# A nanobody against ferrous iron transport protein A

Our target is ferrous iron transport protein A from Bacillota, a small protein associated with bacterial iron uptake. The site we are looking at brings together a loop, a neighbouring strand and parts of the helices beside them.

Here is the target sequence: MSIGQAAQLSKNIPQHIDKKGDSLLLDLKPGVESKITGIKTKDASIIKKMMAMGVLPGMSVTIIRKFPSVVFKVGNTTMAVDKAIAKCIEVKE

And here is the nanobody we start from: QVQLQESGGGLVQAGGSLRLSCAASGSILSIYPTGWYRQAPGKEREFVAGILTDGDTDYADSVKGRFTISRDNAKNTVYLQMNSLKPEDTAVYYCAVIIGRRSGGILDVSGIKYYWGQGTQVTVSS

Predicted structure:
């Protein structure tokens, strides 16, 4: 194991999540307001659909419910997405 | 018509276990998501556990690690195994089938409908 990988393993202990910073839309509790930080997927069609619906970095988002689909409010729009899509949306409280 | 019947409730001591069953007519539990919800006196009905058609499961934080949802497609039945029961788990437990319209992974919120069973009482004594 290289020196870089040993250091990387030490740095990978959850240093950046000690404040619940970046997380997934899927992981939010209902009623908690957060901000969208990004859409992380290789699927360009999902990115285009989300951006067209107003799911953009900087927008505030609030979860309404999470089963069987994730229902959330962004701006003045309420929408529902499958869990697979909700896993692609990154948020910060 | 969607017809659901819960069973398996009862009185149990804290720390004990119960297994709830939700039996449905036809094959509807294999083609629609199924969830367990509960309602204590004076409180709103809350989500407990759910199972998607692909077998993926979800749990409320308050029950995670203690409750397990499962489905037997041959019996058209969904189960809720409840272990390490606490007095706070006392409620009427309802199963529901959730039917909604989909468009490319985005759901029409106004078209999502819940079909409920009659409920089964679970009482956990201290």
């Amino acid at each position: 194991m290289s020196i870089g990988q040993a250091a990387q393993l030490s740095k990978n202990i959850p240093q950046h999540i000690d404040k619940k910073g970046d997380s997934l839309l899927l992981d939010l509790k209902p009623g908690v307001e957060s901000k969208i930080t990004g859409i992380k997927t290789k699927d360009a069609s999902i990115i285009k659909k989300m951006m067209a619906m107003g799911v953009l970095p900087g927008m505030s988002v609030t979860i309404i419910r999470k089963f069987p689909s994730v229902v959330f409010k962004v701006g003045n729009t309420t929408m529902a997405v499958d869990k697979a899509i909700a896993k692609c949306i990154e948020v910060k409280e | 018509q969607v017809q659901l019947q819960e069973s398996g409730g009862g009185l149990v001591q804290a720390g004990g276990s119960l297994r709830l069953s939700c039996a449905a007519s036809g094959s509807i539990l294999s083609i629609y998501p199924t969830g367990w919800y509960r309602q204590a006196p004076g409180k709103e009905r809350e989500f407990v556990a759910g199972i998607l058609t692909d077998g993926d499961t979800d749990y409320a934080d308050s029950v995670k690690g203690r409750f397990t949802i499962s489905r037997d497609n041959a019996k058209n039945t969904v189960y809720l195994q409840m272990n390490s029961l606490k007095p706070e788990d006392t409620a009427v437990y309802y199963c529901a089938v959730i039917i909604g319209r989909r468009s490319g992974g985005i759901l029409d919120v106004s078209g999502i409908k819940y079909y409920w069973g009659q409920g089964t009482q679970v009482t956990v004594s201290s």

I number residues sequentially along each chain, without an antibody numbering scheme. Every structure and outcome I describe is a computed prediction, and none has been tested by experiment.

At the start, the binder's Pro33, Phe47, Leu52 and Ile98 gather around the target's loop residues Phe67 and Pro68. The binder's CDR3 runs along the target's Met79 to Asp82 and reaches its helical Lys49 and Met50, while acidic binder residues pair with the target's Lys83 and Lys29. Each step makes substitutions in the best design so far, which I call the template.

## The edge of CDR3 and the rim around the target's Phe67

We begin with glycine 111 to serine, at a CDR3 position that has no lasting contact with the target. Swapped into the template, this change is predicted to boost binding, and we carry it forward. The serine makes no lasting contact either, so the interface offers no direct explanation. Serine is less flexible than glycine and may steady the loop.

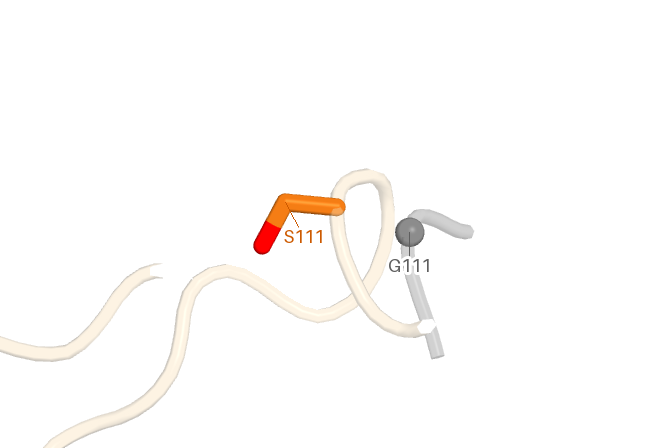
Glycine 111 to serine, with the old side chain gray and the new one orange; target residues, blue in these close-ups, are too distant to appear here. Throughout, dashed lines are the polar contacts of just the one model drawn; the discussion ignores those that don't recur across predictions.

Next is aspartate 58 to tryptophan in CDR2, where the aspartate forms a salt bridge with the target's Lys83. The binding outlook is likely negative, so the template stays. The tryptophan lies against the target's Leu26, Phe67 and Lys83, and the binder's Ile98 now also reaches Phe67. Apparently the added packing does not make up for losing the charge pair and accommodating so large a ring.

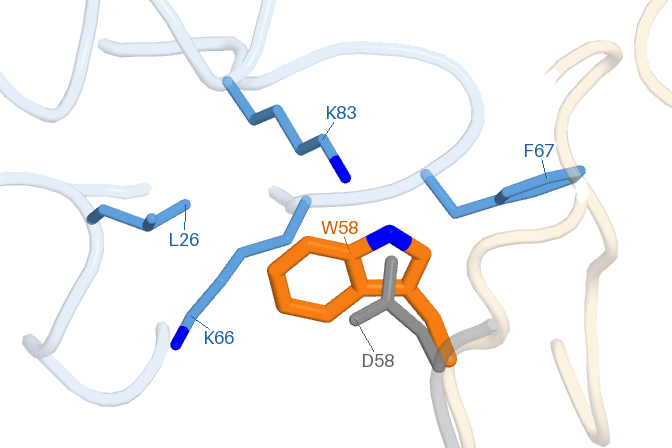
Aspartate 58 to tryptophan, with the target's Leu26, Lys66, Phe67 and Lys83.

In CDR1 we try threonine 34 to valine, where the threonine only grazes the target's Phe67. The predicted call is no effect on binding, and we keep the threonine. Valine has nearly the same shape and the same marginal contact, which suggests the hydroxyl matters little.

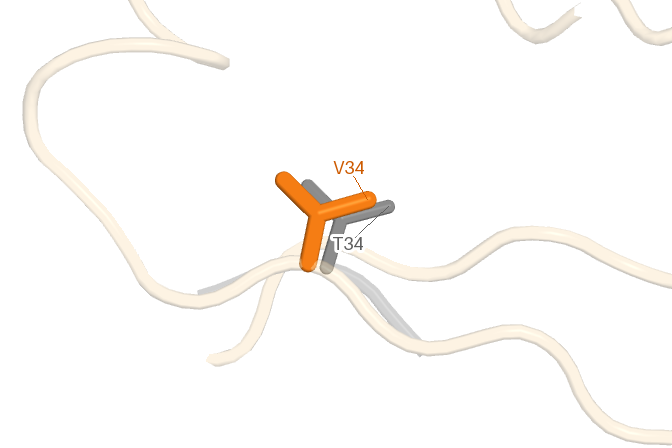
Threonine 34 to valine, with no target residue near enough to draw.

Back in CDR2, leucine 52 to isoleucine alters a side chain that rests on the target's Phe67 and Pro68. With it, the binder likely ranks alongside the template, which we retain. Isoleucine keeps Phe67 but gives up Pro68, and the binder's Asp56 loses its salt bridge to the target's Lys83. Neither lost contact seems essential.

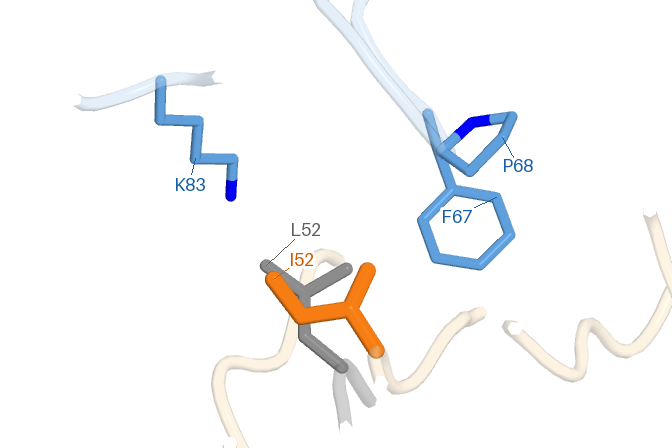
Leucine 52 to isoleucine, with the target's Phe67, Pro68 and Lys83.

## CDR3 along the target's Thr78 to Asp82

Now take arginine 102 to valine. This CDR3 arginine makes a salt bridge with the target's Asp82. Applied to the template, the substitution is predicted to disfavor binding strongly, and we leave it behind. The binder can no longer be placed reliably on the target, so I have no new contacts to describe. A short, uncharged side chain cannot pair with Asp82, and that pairing may help anchor the loop.

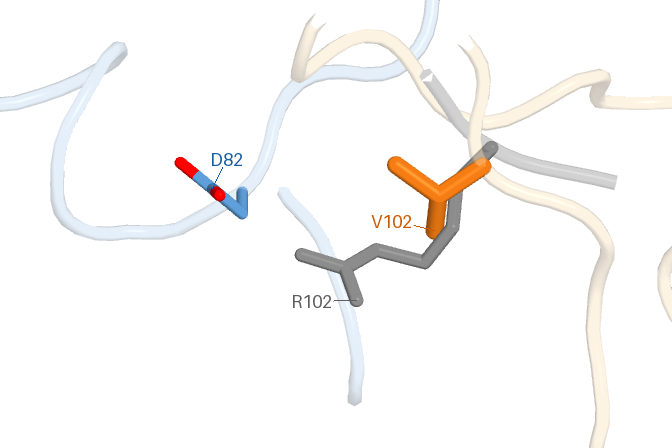
Arginine 102 to valine, with the target's Asp82.

The next step combines glycine 105 to alanine with valine 109 to isoleucine. The glycine makes a backbone-to-backbone hydrogen bond with the target's Asp82, and the valine sits against the target's Thr78, Met79 and Ala80. The sequence containing both is expected to bind more loosely, so neither is kept. Alanine preserves the hydrogen bond and adds packing on the target's Asp82 and Ile85, while isoleucine touches what valine did. Extra bulk may crowd a close fit, but we cannot say which substitution is responsible.

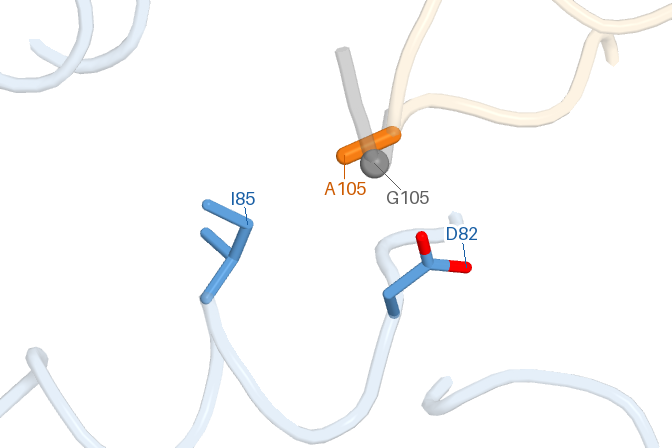
Glycine 105 to alanine, with the target's Asp82 and Ile85.

Between those positions we try leucine 107 to aspartate. The leucine lies against the target's Ser69, Ala80 and Val81, and its backbone hydrogen-bonds to that of Ala80. Introduced into the template, the change impairs predicted binding and is dropped. Aspartate keeps the backbone bond and the packing on Ala80, and it hydrogen-bonds to Ser69, but it no longer packs on Val81. The likely cost is a charge held against a largely nonpolar patch, which a hydrogen bond does not repay.

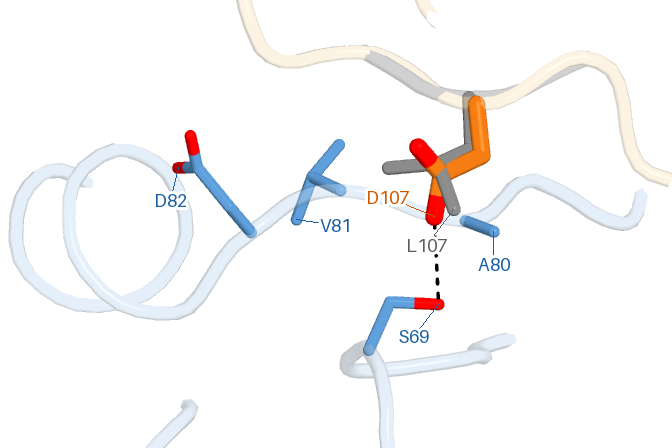
Leucine 107 to aspartate, with the target's Ser69, Ala80, Val81 and Asp82.

We return to the salt bridge with the target's Asp82 through arginine 102 to tyrosine. The outlook for binding is likely negative, and the arginine stays. Tyrosine merely brushes the target's Pro68, Ser69 and Asp82. Its predicted penalty is smaller than valine's, but both lose the positive charge, which suggests that size alone cannot replace it.

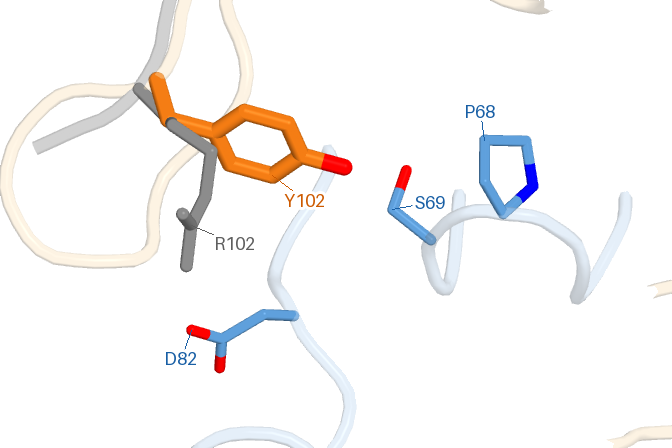
Arginine 102 to tyrosine, with the target's Pro68, Ser69 and Asp82.

## Around the target's Arg65 to Ser69

Here we pair isoleucine 51 to phenylalanine with aspartate 58 to tyrosine, both in CDR2. The isoleucine skims the target's Phe67, and the aspartate pairs with the target's Lys83. The prediction is that binding does not change, so the template stands. Phenylalanine remains marginal, while tyrosine settles against the target's Lys66 and Phe67. The binder's Ile98 and Ile106 also gain packing on the target's Phe67 and Val81, respectively. This packing may offset the lost salt bridge as tryptophan's did not, although the change at position 51 could contribute.

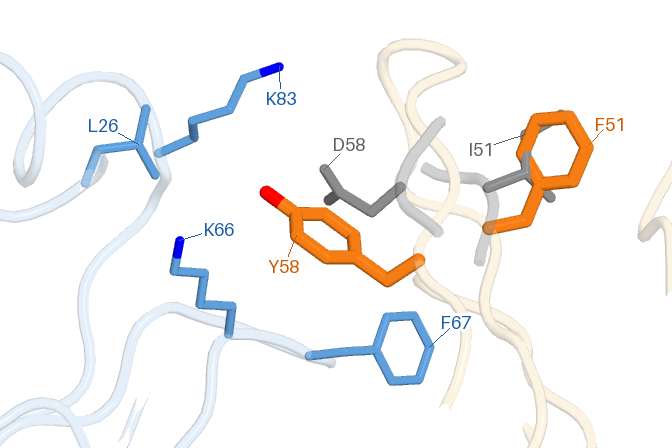
Aspartate 58 to tyrosine and isoleucine 51 to phenylalanine, with the target's Leu26, Lys66, Phe67 and Lys83.

Another pairing is glycine 35 to serine with aspartate 58 to isoleucine. The CDR1 glycine has only a glancing contact with the target's Phe67, and the aspartate again starts out paired with the target's Lys83. With these substitutions, the binder likely ranks far below the template, and we discard both. No dependable bound arrangement emerges. Isoleucine may remove the charge without supplying useful packing, or serine may not fit where glycine did; this step cannot separate the two.

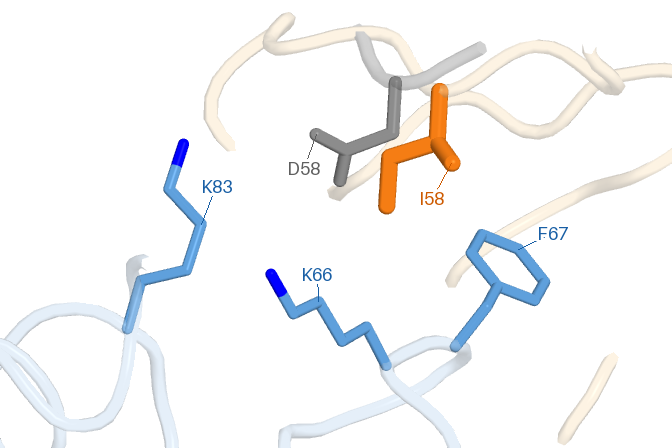
Aspartate 58 to isoleucine, with the target's Lys66, Phe67 and Lys83.

At the base of CDR3 comes isoleucine 98 to glutamate, replacing a side chain that leans on the target's Pro68. Applied to the template, it is predicted to be binding-neutral, and we keep isoleucine. Glutamate still packs on Pro68, and adds a salt bridge to the target's Arg65 and a hydrogen bond to its Ser69. Those gains may only just cover the cost of drawing a charged group out of water.

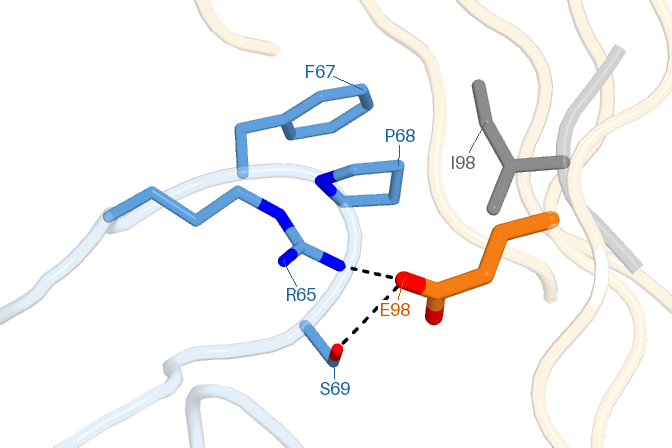
Isoleucine 98 to glutamate, with the target's Arg65, Phe67, Pro68 and Ser69.

## The CDR3 and CDR1 loops

Now consider leucine 107 to valine, at the position that touches the target's Ser69, Ala80 and Val81. The sequence containing it is predicted to bind more tightly, and it becomes the template. Valine keeps the backbone hydrogen bond and the packing on Ala80, though its contacts in this comparison are less extensive than leucine's. Beta-branched residues favor an extended backbone, so valine may suit the pairing with the target's strand while avoiding aspartate's charge.

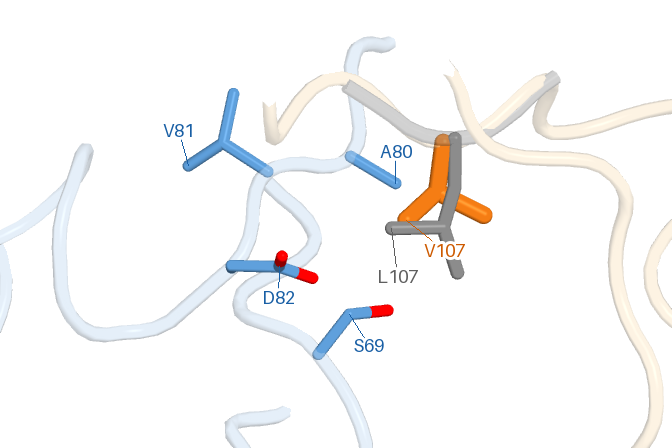
Leucine 107 to valine, with the target's Ser69, Ala80, Val81 and Asp82.

Further along CDR3 is serine 110 to alanine, where the serine has no persistent contact with the target. Placed in the template, the change does not alter predicted binding, and it is not carried forward. Alanine also stays clear of the target, consistent with a position that does little at the interface.

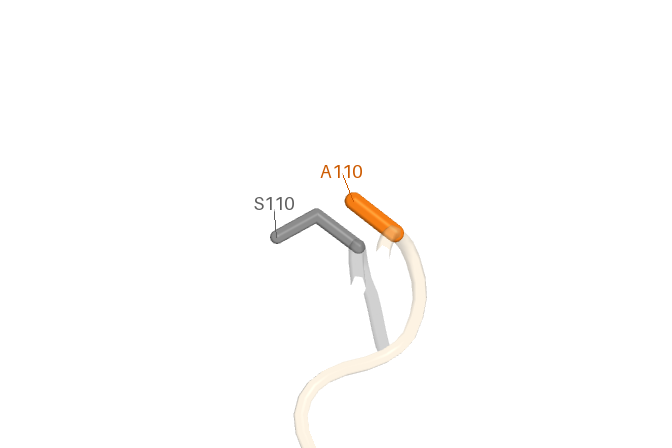
Serine 110 to alanine, with no target residue within drawing range.

We then combine tyrosine 32 to histidine in CDR1 with glycine 100 to serine in CDR3. Neither original residue holds a contact with the target. The binding outlook is likely positive, and both substitutions join the template. The new residues hold no contact either, so the contacts do not explain the result. An effect on loop shape is plausible, but neither substitution can be credited alone.

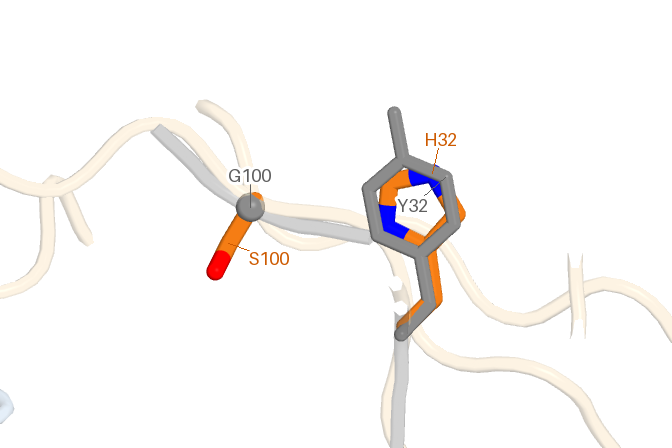
Tyrosine 32 to histidine and glycine 100 to serine, with no target residue close enough to show.

## CDR2 beside the target's Phe67 and Lys83

We look next at isoleucine 51 to valine, where the isoleucine just skims the target's Phe67. The predicted call is unchanged binding, so isoleucine remains. Valine's contact is equally faint. Together with the earlier phenylalanine, this suggests that the target is fairly indifferent to side-chain size here.

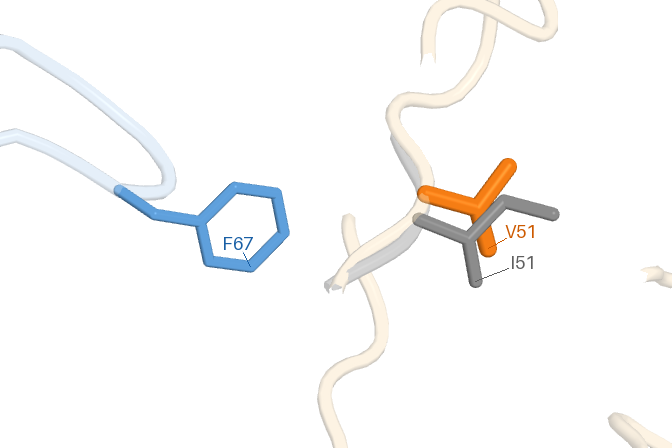
Isoleucine 51 to valine, with the target's Phe67.

Nearby, aspartate 56 to glutamate lengthens a side chain that forms a salt bridge with the target's Lys83. With it, the binder likely ranks level with the template, and we keep aspartate. Glutamate only brushes Lys83. As we saw with isoleucine at position 52, this bridge seems dispensable, perhaps because the binder's Asp58 can pair with the same lysine.

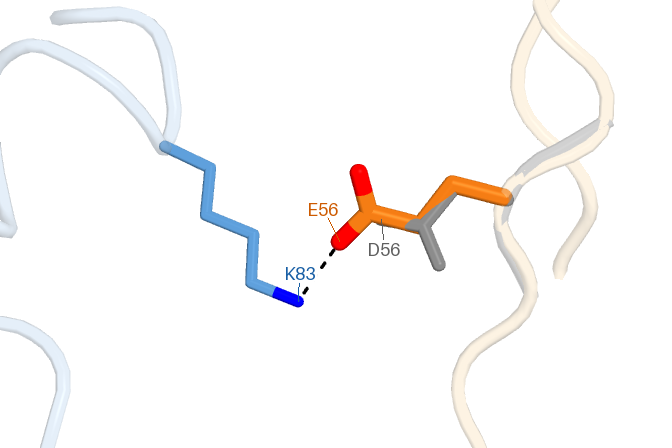
Aspartate 56 to glutamate, with the target's Lys83.

## The whole interface

The best design overall carries glycine 111 to serine, leucine 107 to valine, tyrosine 32 to histidine and glycine 100 to serine. It is predicted to bind far better than the starting nanobody, and its interface is modelled with confidence. In that model, the binder's Val107 packs against the target's Val81 as well as Ala80, and the binder's Tyr114 hydrogen-bonds to the target's Arg65.

Here is its sequence: QVQLQESGGGLVQAGGSLRLSCAASGSILSIHPTGWYRQAPGKEREFVAGILTDGDTDYADSVKGRFTISRDNAKNTVYLQMNSLKPEDTAVYYCAVIISRRSGGIVDVSSIKYYWGQGTQVTVSS

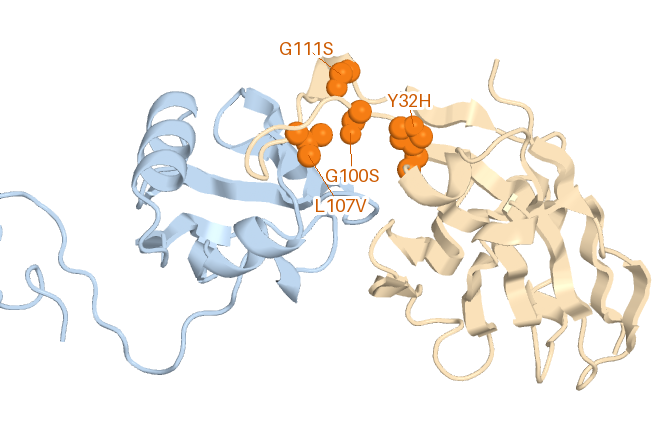
The whole final complex, with the target pale blue, the binder pale orange and the side chains that differ from the start as orange spheres.

So what does this target want from a binder? The predictions favor a CDR3 laid along its strand, with backbone hydrogen bonds from binder positions 105 and 107 to the target's Asp82 and Ala80. They favor arginine at 102 facing Asp82, and a compact, nonpolar valine at 107. The binder's Val109 covers the target's Thr78 to Ala80, and its Ile106 meets the target's Lys49 and Met53.

Around the target's Phe67 and Pro68, the favored design keeps nonpolar side chains at binder positions 33, 47, 52 and 98, although 98 also tolerates glutamate. Aspartate at 58, facing the target's Lys83, is unbeaten by the alternatives tried. Away from direct contact, the predictions favor serine at 111 and the combination of histidine at 32 with serine at 100.

They argue against valine or tyrosine at 102, aspartate at 107, tryptophan at 58, enlarging 105 and 109 together, and combining serine at 35 with isoleucine at 58. On this surface, added contacts alone do not improve predicted binding, and the modelled gains appear to come from how the binder's loops are shaped and seated.